Designing a minibinder against NusG

The target is the transcription termination/antitermination protein NusG from the Terrabacteria group, possibly a single domain of it.

Target sequence: MKRWYIVTTYSGYENSVKQDLERRRESMNMTDLIYQVLVPEEIKEVVDKKGKKKEKVEKLFPGYVFVEMEVEDEMDEDAWFMVRNTPKVTGFLGSSGGGTKPVAVPKDEMDAILEKLGMIQKPVFDIYVGDKIEVAEGSFKGTIGEVSAVNQEKEVVTILIEIFGRMTPMEFPFNQVKKL

Starting binder, 94 residues: MDRSDRDEIRELAELIIERNADEEELFELAEERGVRNVYVIMALDRLLEYVRARRDDEDFREEVMERMRLIARNGDDEDQEELRVVLDILREYR

In silico complex, binder last:
């Protein structure tokens, strides 16, 4: 499975480390072990001393390079060694000494970073008030109701369900309903 | 985040300052205690760099604090509050 790790370096060397990792990945035939190498950056509009607007590239995490790697149970030793011995690399975050297992970036934290960079997008929930939906999971599976409210922040939809002759609003997570 | 998570972060940061903790032991302990927030891990890494490099150097201390603040701006409110625990300990350390 693919996991993200953070490689530490000296501030200012992030892009050269990225380039070296990408080159070594190719020259050492590790394209099935090392995938993306990312130096998170954003472009900011700044105003110089003369009041002129210009763009400045700012690194989000100075001194850190993100590396996506193939890992089954543990990191491949040759891939680990190649990364660790790349010039200006000081180690893996949380395990620079070697011999200990590097700490993977939790998926939800990495997804938030990738989303901020525009590399992934949040799923679009395309259900609106008035739509007919079916509950796809849980105790009410197969029940059909009309959407009365959608809460995008909490990712829940409210539908009207008939219970004992009364229309009763009930909330369901987006992932437990489907549009008819 | 509840108080127990902040207490764990505080204990890890104090371990760095008081004992010159071994990096591998520190981050193994962080994982065992469930401290996995990448912003906190980066802040602890910066704190360790400060303590190991030159803890009497006020200019370097300020540089490390600024790097922590820069990292914090990229996190959500909870990430920033957790990282602030590490930053506060560095501010108190003389």
């Amino acid at each position: 499975m693919k996991r993200w790790y953070i490689v530490t370096t000296y501030s200012g060397y992030e892009n050269s480390v990225k380039q070296d990792l990408e080159r070594r990945r190719e020259s050492m035939n590790m394209t099935d072990l090392i995938y993306q190498v990312l130096v998170p950056e954003e472009i900011k509009e700044v105003v110089d001393k003369k009041g002129k607007k210009k763009e400045k590239v700012e690194k989000l995490f100075p001194g850190y390079v993100f590396v996506e790697m193939e890992v089954e149970d543990e990191m491949d030793e040759d891939a680990w060694f190649m990364v660790r011995n790349t010039p200006k690399v000081t180690g893996f975050l949380g395990s620079s000494g070697g011999g200990t297992k590097p700490v993977a970036v939790p998926k939800d934290e990495m997804d938030a970073i990738l989303e901020k960079l525009g590399m992934i997008q949040k799923p679009v929930f395309d259900i609106y008030v008035g739509d007919k939906i079916e509950v796809a999971e849980g105790s009410f599976k197969g029940t059909i109701g009309e959407v009365s409210a959608v809460n995008q922040e909490k990712e829940v939809v409210t539908i009207l369900i008939e219970i004992f002759g009364r229309m009763t609003p009930m909330e369901f997570p987006f992932n437990q309903v489907k549009k008819l | 985040m509840d108080r127990s998570d902040r207490d764990e972060i505080r204990e890890l940061a104090e371990l760095i300052i008081e004992r010159n903790a071994d990096e591998e032991e520190l981050f193994e302990l962080a994982e065992e205690r469930g401290v996995r927030n990448v912003y906190v891990i980066m802040a602890l890494d910066r704190l360790l760099e400060y303590v190991r490099a030159r803890r009497d150097d006020e200019d370097f201390r300020e540089e490390v604090m600024e790097r922590m603040r820069l990292i914090a701006r990229n996190g959500d409110d909870e990430d920033q509050e957790e990282l602030r625990v590490v930053l506060d300990i560095l501010r108190e350390y003389r």

No experimental measurements are used here: all structures and binding effects are computational predictions.

The starting binder sits mainly on its third helix, where Tyr39, Ile41 and Met42 meet a largely hydrophobic target patch of Phe61, Tyr64, Phe66 and Leu93. Binder Asp45 and Arg46 hydrogen-bond to target Tyr64. Helix 2 rests against target loop residues Gly94, Ser96 and Thr100, and helix 4 against Leu60, Phe61 and Pro62. All mutations are in the binder, and each variant is compared with the parent, the best design so far.

1. Problem: What does Leu70Thr/Ile71Thr do in helix 4? Solution: The variant is a better predicted binder and becomes the parent. Thr70 keeps leucine's contact with target Pro62. Ile71 only grazed target Tyr64, whereas Thr71 packs against target Phe61. Smaller side chains may fit this loop more closely, outweighing a lost hydrogen bond from binder Asn74 to target Lys116, though neither mutation is tested alone.

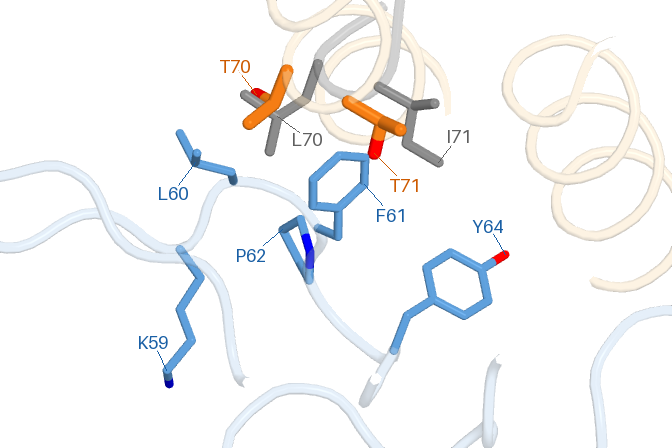
Leu70Thr/Ile71Thr beside target Leu60, Phe61, Pro62 and Tyr64, with old side chains gray, new ones orange and target residues blue. Only one of the repeated predictions is pictured each time, with dashes for its possible hydrogen bonds; a bond that most other predictions lack is treated as absent in the text.

2. Problem: How does Phe60Arg, also in helix 4, fare? Solution: It is expected to reduce affinity sharply, and the parent stays. Binder Phe60 has no lasting target contact, yet the variant finds no reliable pose. The contacts do not explain this.

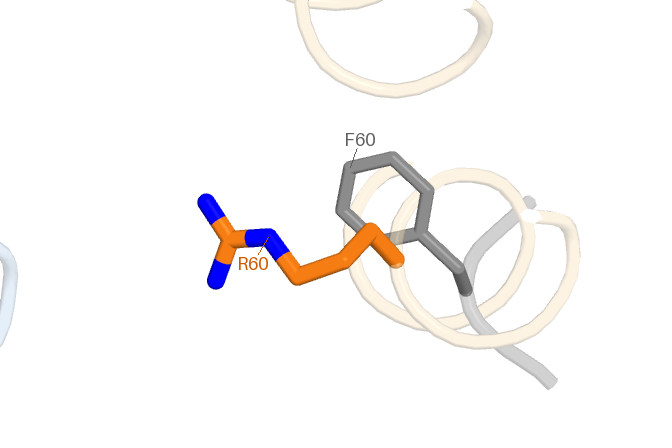
Phe60Arg overlaid on the parent's pose, with no target residue close enough to draw.

3. Problem: What follows from Val38Tyr/Thr70Val, in helices 3 and 4? Solution: The result is a much poorer predicted binder, which is dropped. Val38 lay against target Glu109 and hydrogen-bonded to it through the backbone, while Thr70 touched target Pro62. Now no dependable pose emerges. Tyrosine may be too bulky, but the two effects cannot be separated.

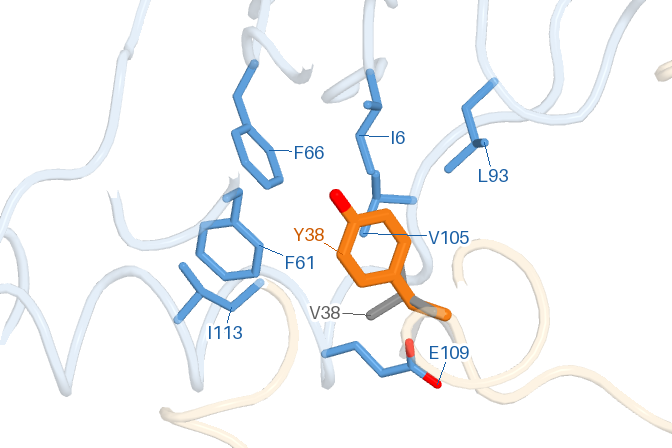
Val38Tyr overlaid on the parent's pose, near target Phe66, Val105, Glu109 and Ile113.

4. Problem: Does Glu23Asp/Glu24Leu matter in helix 2? Solution: Predicted affinity is about the same, so the parent stands. Glu23 packed on target Ser96, and Glu24 brushed Ser96 and Gly97; both replacements merely skim Ser96. Binder Glu25 gains hydrogen bonds to that serine, perhaps compensating.

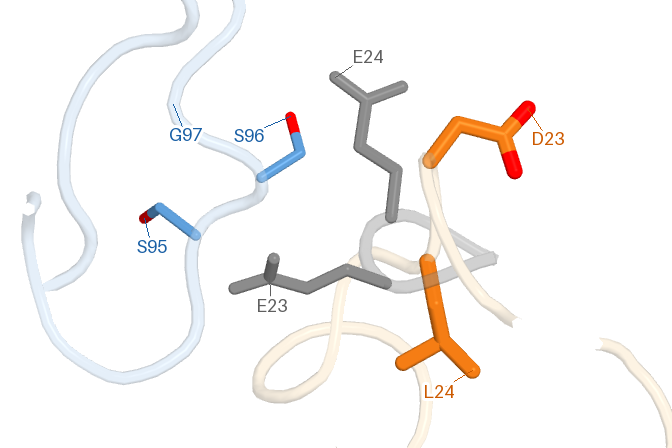
Glu23Asp/Glu24Leu near target Ser95, Ser96 and Gly97.

5. Problem: What is the effect of Glu23Arg/Val38Arg? Solution: The pair is expected to reduce affinity and is not kept. Arg23 leaves target Ser96 for Thr8, Thr9 and Thr90. Arg38 forms a salt bridge with target Glu109 and packs on Leu93 and Pro106. However, the pose shifts, and binder Asp45, Arg46 and Thr70 lose packing on target Leu93, Tyr64 and Pro62, respectively. The new polar contacts apparently cannot repay that loss.

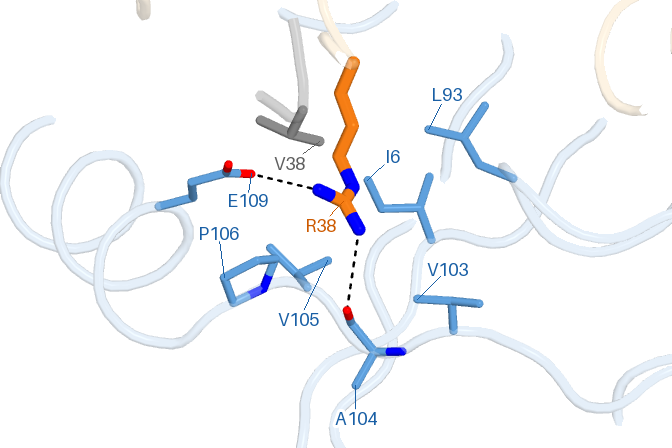
Val38Arg among target Leu93, Ala104, Pro106 and Glu109.

6. Problem: How does helix 3 respond to Arg46Trp? Solution: Predicted affinity falls steeply, leaving the parent in place. Arg46 packed on target Tyr64 and hydrogen-bonded to the backbone of Pro62. With tryptophan there is no convincing pose, possibly because its broad, rigid ring cannot fit where a flexible chain did.

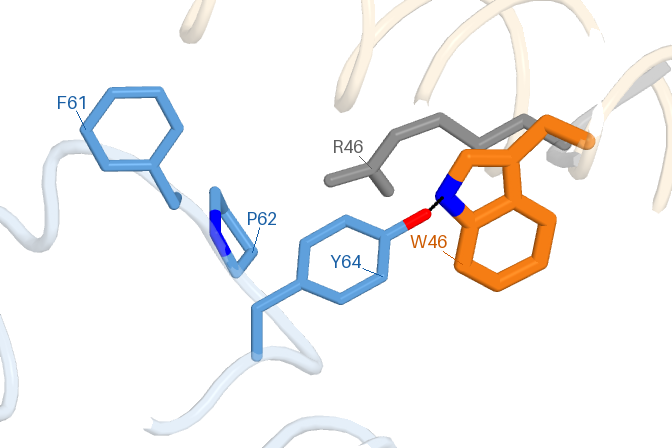
Arg46Trp near target Phe61, Pro62 and Tyr64.

7. Problem: What about Ile41Pro in the same helix? Solution: This is a far poorer predicted binder and is set aside. Ile41 packed against target Leu93, whereas the variant has no trustworthy pose. Proline lacks the backbone NH that helices rely on, so it probably distorts the main binding helix.

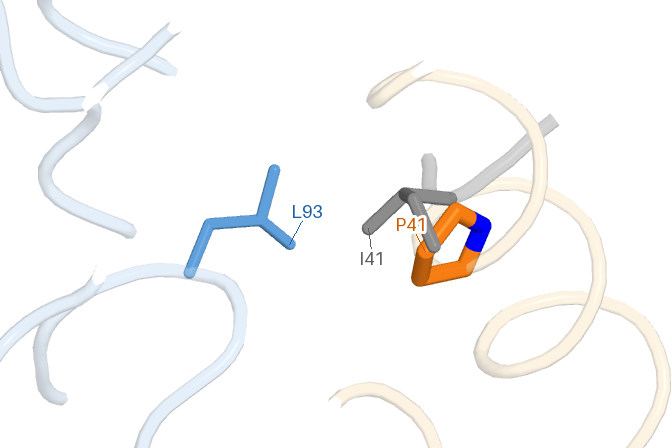
Ile41Pro overlaid on the parent's pose, beside target Leu93.

8. Problem: Where does Glu24Ala/Ile41Met lead? Solution: Affinity is expected to stay roughly level, and the parent is retained. Ala24 settles against target Ser96, which glutamate only brushed. Met41 just grazes target Leu93 and Gly94, giving up isoleucine's packing on Leu93. A small gain and a small loss may cancel.

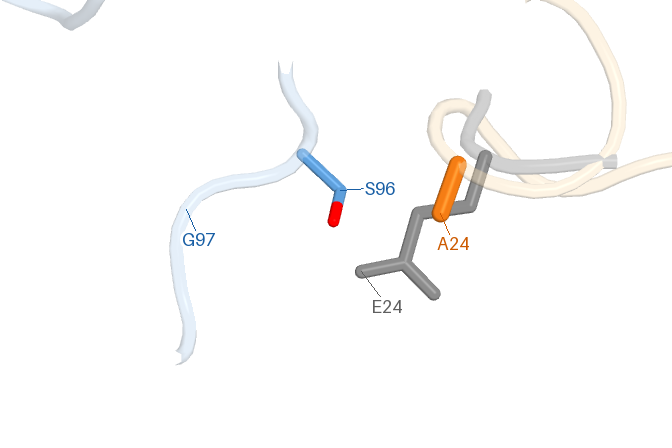
Glu24Ala near target Ser96 and Gly97.

9. Problem: What happens with Met42Val, in the middle of helix 3? Solution: It is expected to enhance affinity greatly and gives the new parent. Met42 touched target Ile6, Phe61 and Tyr64; valine keeps the two aromatic partners. Binder Asn74 loses its hydrogen bond to the backbone of target Leu60, but binder Glu23 gains bonds to the backbone of target Gly94 and Ser96. The shorter side chain plausibly lets the binder seat more snugly.

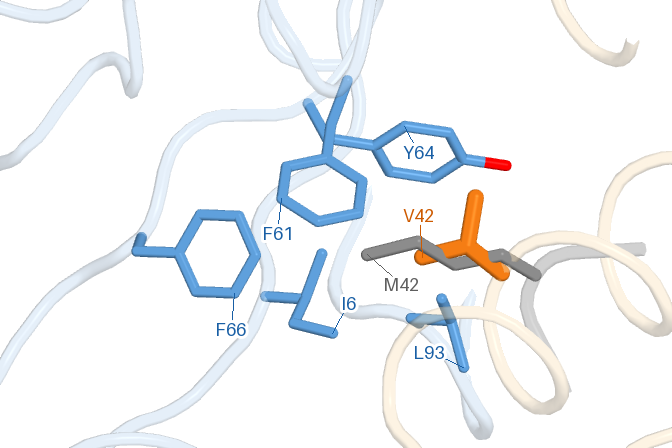
Met42Val among target Ile6, Phe61, Tyr64, Phe66 and Leu93.

10. Problem: How does Phe60Arg behave in this parent? Solution: Predicted binding is essentially unchanged, and the mutation is not adopted. Neither side chain makes a persistent target contact. The contrast with variant 2 suggests that a mutation's effect depends on its background, here one containing Val42.

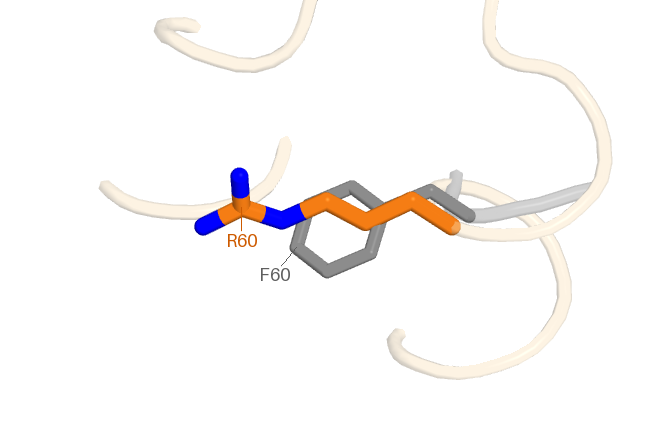
Phe60Arg, with no target residue near enough to show.

11. Problem: What does Arg73Phe do in helix 4? Solution: The variant is a much poorer predicted binder, so the parent remains. Arg73 formed a salt bridge with target Glu58, while uncharged phenylalanine finds no steady partner. Binder Arg67 and Thr70 also come away from target Pro62, suggesting that the bridge holds this helix down.

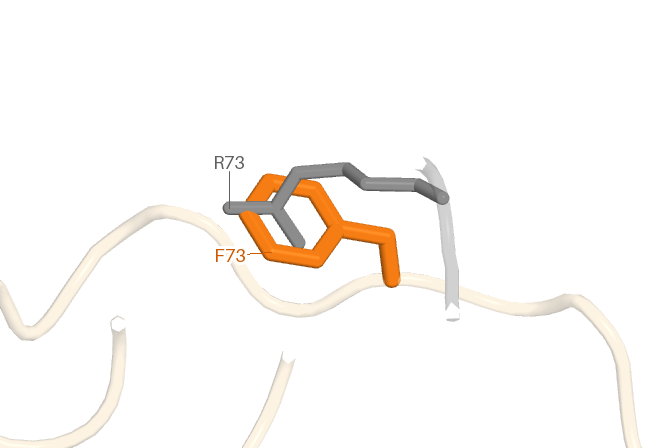
Arg73Phe with the parent overlaid on the variant's pose, and no target residue close enough to draw.

12. Problem: How does Arg46Met/Arg67Asp compare? Solution: It is expected to enhance affinity, and both mutations are carried forward. Met46 gives up arginine's hydrogen bond to the backbone of target Pro62 but still packs on Tyr64. Asp67 keeps the old contact with target Pro62 and adds a hydrogen bond to Ser11. Binder Glu63 also bonds to that serine, and binder Val38 reaches target Val105. Carboxylates are good partners for a hydroxyl, though the credit belongs to the pair.

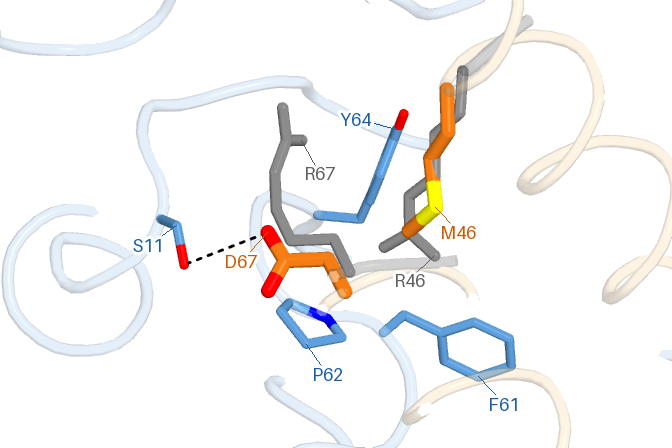
Arg46Met/Arg67Asp near target Ser11, Phe61, Pro62 and Tyr64.

13. Problem: What comes of Glu24Asn/Met46Tyr? Solution: A large drop in affinity is predicted, and the variant is discarded. Asn24 trades glutamate's hydrogen bond with target Thr100 for packing on Gly94, Ser95 and Ser96. Tyr46 stays on target Tyr64 and bonds to the Pro62 backbone. Meanwhile binder Glu23 loses its bonds to target Gly94 and Ser96, a likely cost that either mutation could cause.

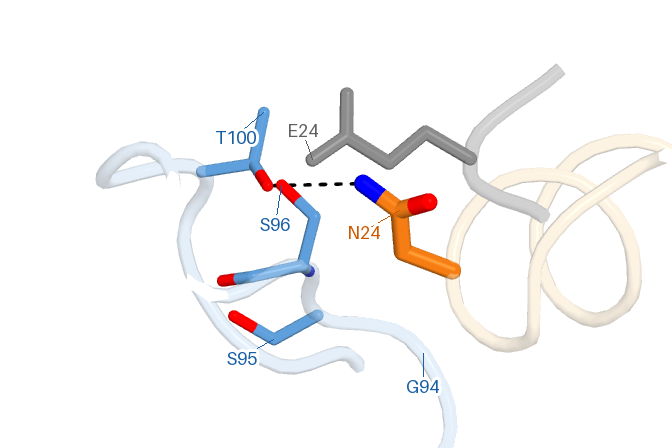
Glu24Asn near target Gly94, Ser95, Ser96 and Thr100.

14. Problem: Does Glu63Ser in helix 4 make a difference? Solution: It yields a poorer predicted binder and is not retained. Glu63 hydrogen-bonded to target Ser11, which the shorter serine seems unable to reach. Binder Glu23 also loses bonds to the target's Gly94 and Ser96, hinting that the whole binder moves slightly.

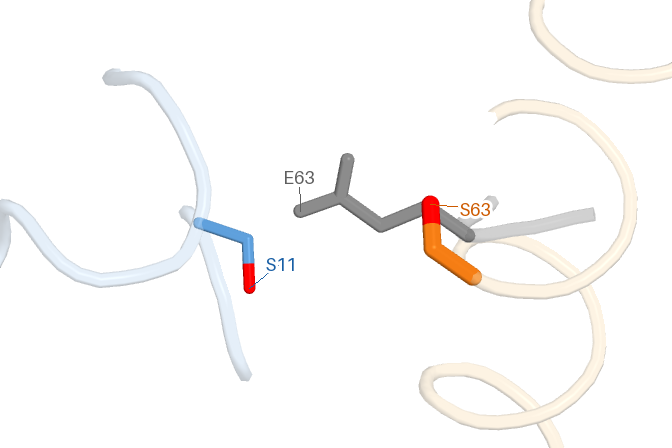
Glu63Ser beside target Ser11.

15. Problem: What is the outcome of Phe27Tyr/Val42Phe? Solution: The pair is expected to reduce affinity severely, and the parent holds. Phe27 packed on target Leu93, Gly94 and Val103, and Val42 on target Phe61 and Tyr64. The variant has no credible pose. Crowding at position 42 would fit variant 9, but tyrosine's hydroxyl in a nonpolar site could also contribute.

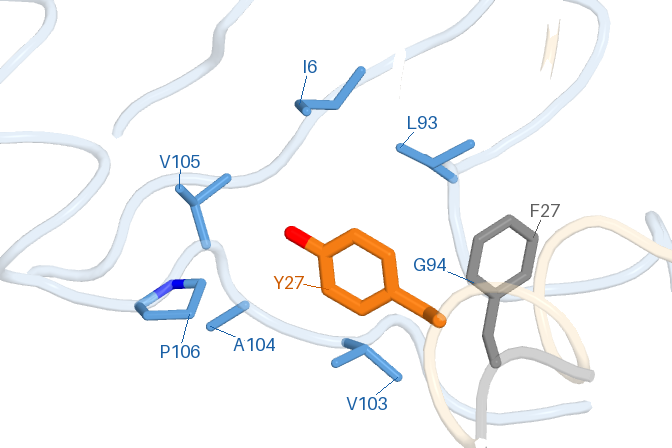
Phe27Tyr near target Leu93, Gly94 and Val103.

16. Problem: How does Glu23Ala fare in helix 2? Solution: It is a far poorer predicted binder and is left behind. Glu23 hydrogen-bonded to the backbone of target Gly94, Ser95 and Ser96. Alanine still touches the first two, but its methyl group cannot accept hydrogen bonds. Binder Val38 and Ile41 lose contacts too, so the glutamate probably anchors this side of the interface.

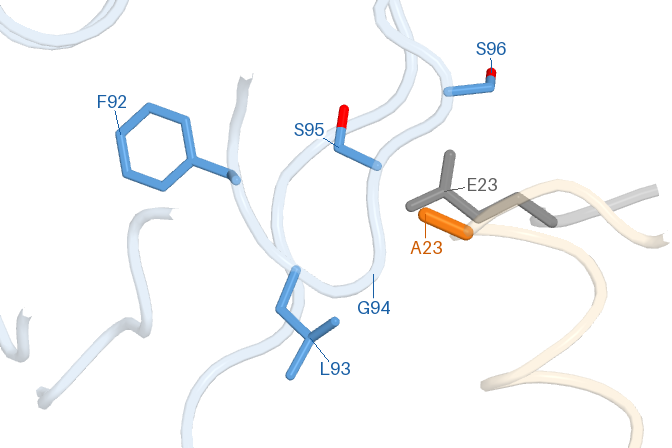
Glu23Ala beside target Gly94, Ser95 and Ser96.

17. Problem: What does Glu24Ala/Arg73Pro do? Solution: Predicted affinity drops markedly, and the parent is kept. Ala24 still touches target Thr100 but loses the hydrogen bond. Pro73 gives up the salt bridge to target Glu58, only grazes Lys44, and may bend helix 4. Variants 8 and 11 point toward position 73 as the larger cost, although this pair cannot prove it.

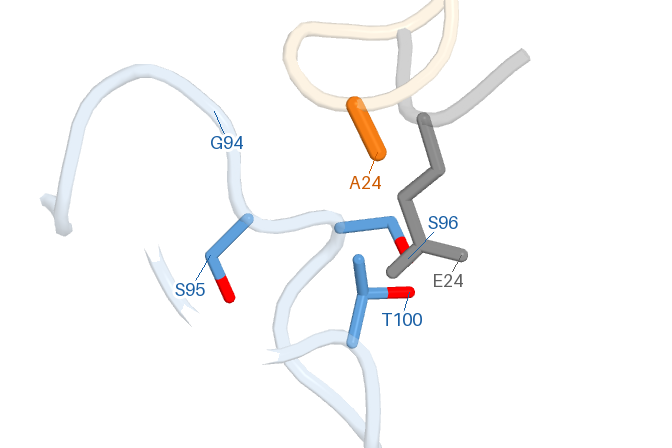
Glu24Ala near target Gly94, Ser95, Ser96 and Thr100.

The best design overall is variant 12, carrying Met42Val/Arg46Met/Arg67Asp/Leu70Thr/Ile71Thr. It is a far better predicted binder than the start, with a confidently modelled interface.

Final sequence: MDRSDRDEIRELAELIIERNADEEELFELAEERGVRNVYVIVALDMLLEYVRARRDDEDFREEVMEDMRTTARNGDDEDQEELRVVLDILREYR

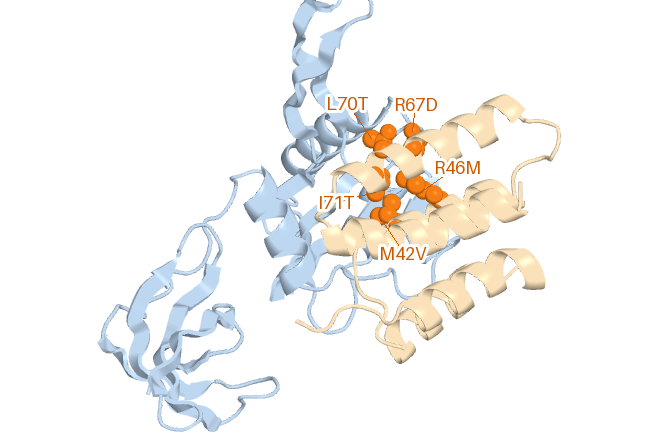
The final complex, with the target pale blue, the binder pale orange and side chains that differ from the start as orange spheres.

For this target, the predictions favor a closely fitted nonpolar center. A small valine at binder position 42 suits target Phe61 and Tyr64, with flexible Met46 alongside. Binder Phe27 and Ile41 cover target Leu93, Val38 fits among target Phe66, Val105, Glu109 and Ile113, and compact threonines at binder positions 70 and 71 line the target's Pro62 loop.

Around that center, the predictions favor polar anchors: binder Glu23 for the backbone of target Gly94 to Ser96, acidic residues at 63 and 67 for target Ser11, and Arg73 for target Glu58. They disfavor removing those anchors, placing proline in the binding helices, and introducing large rings at binder positions 38, 42 or 46, although most of the ring evidence comes from paired mutations.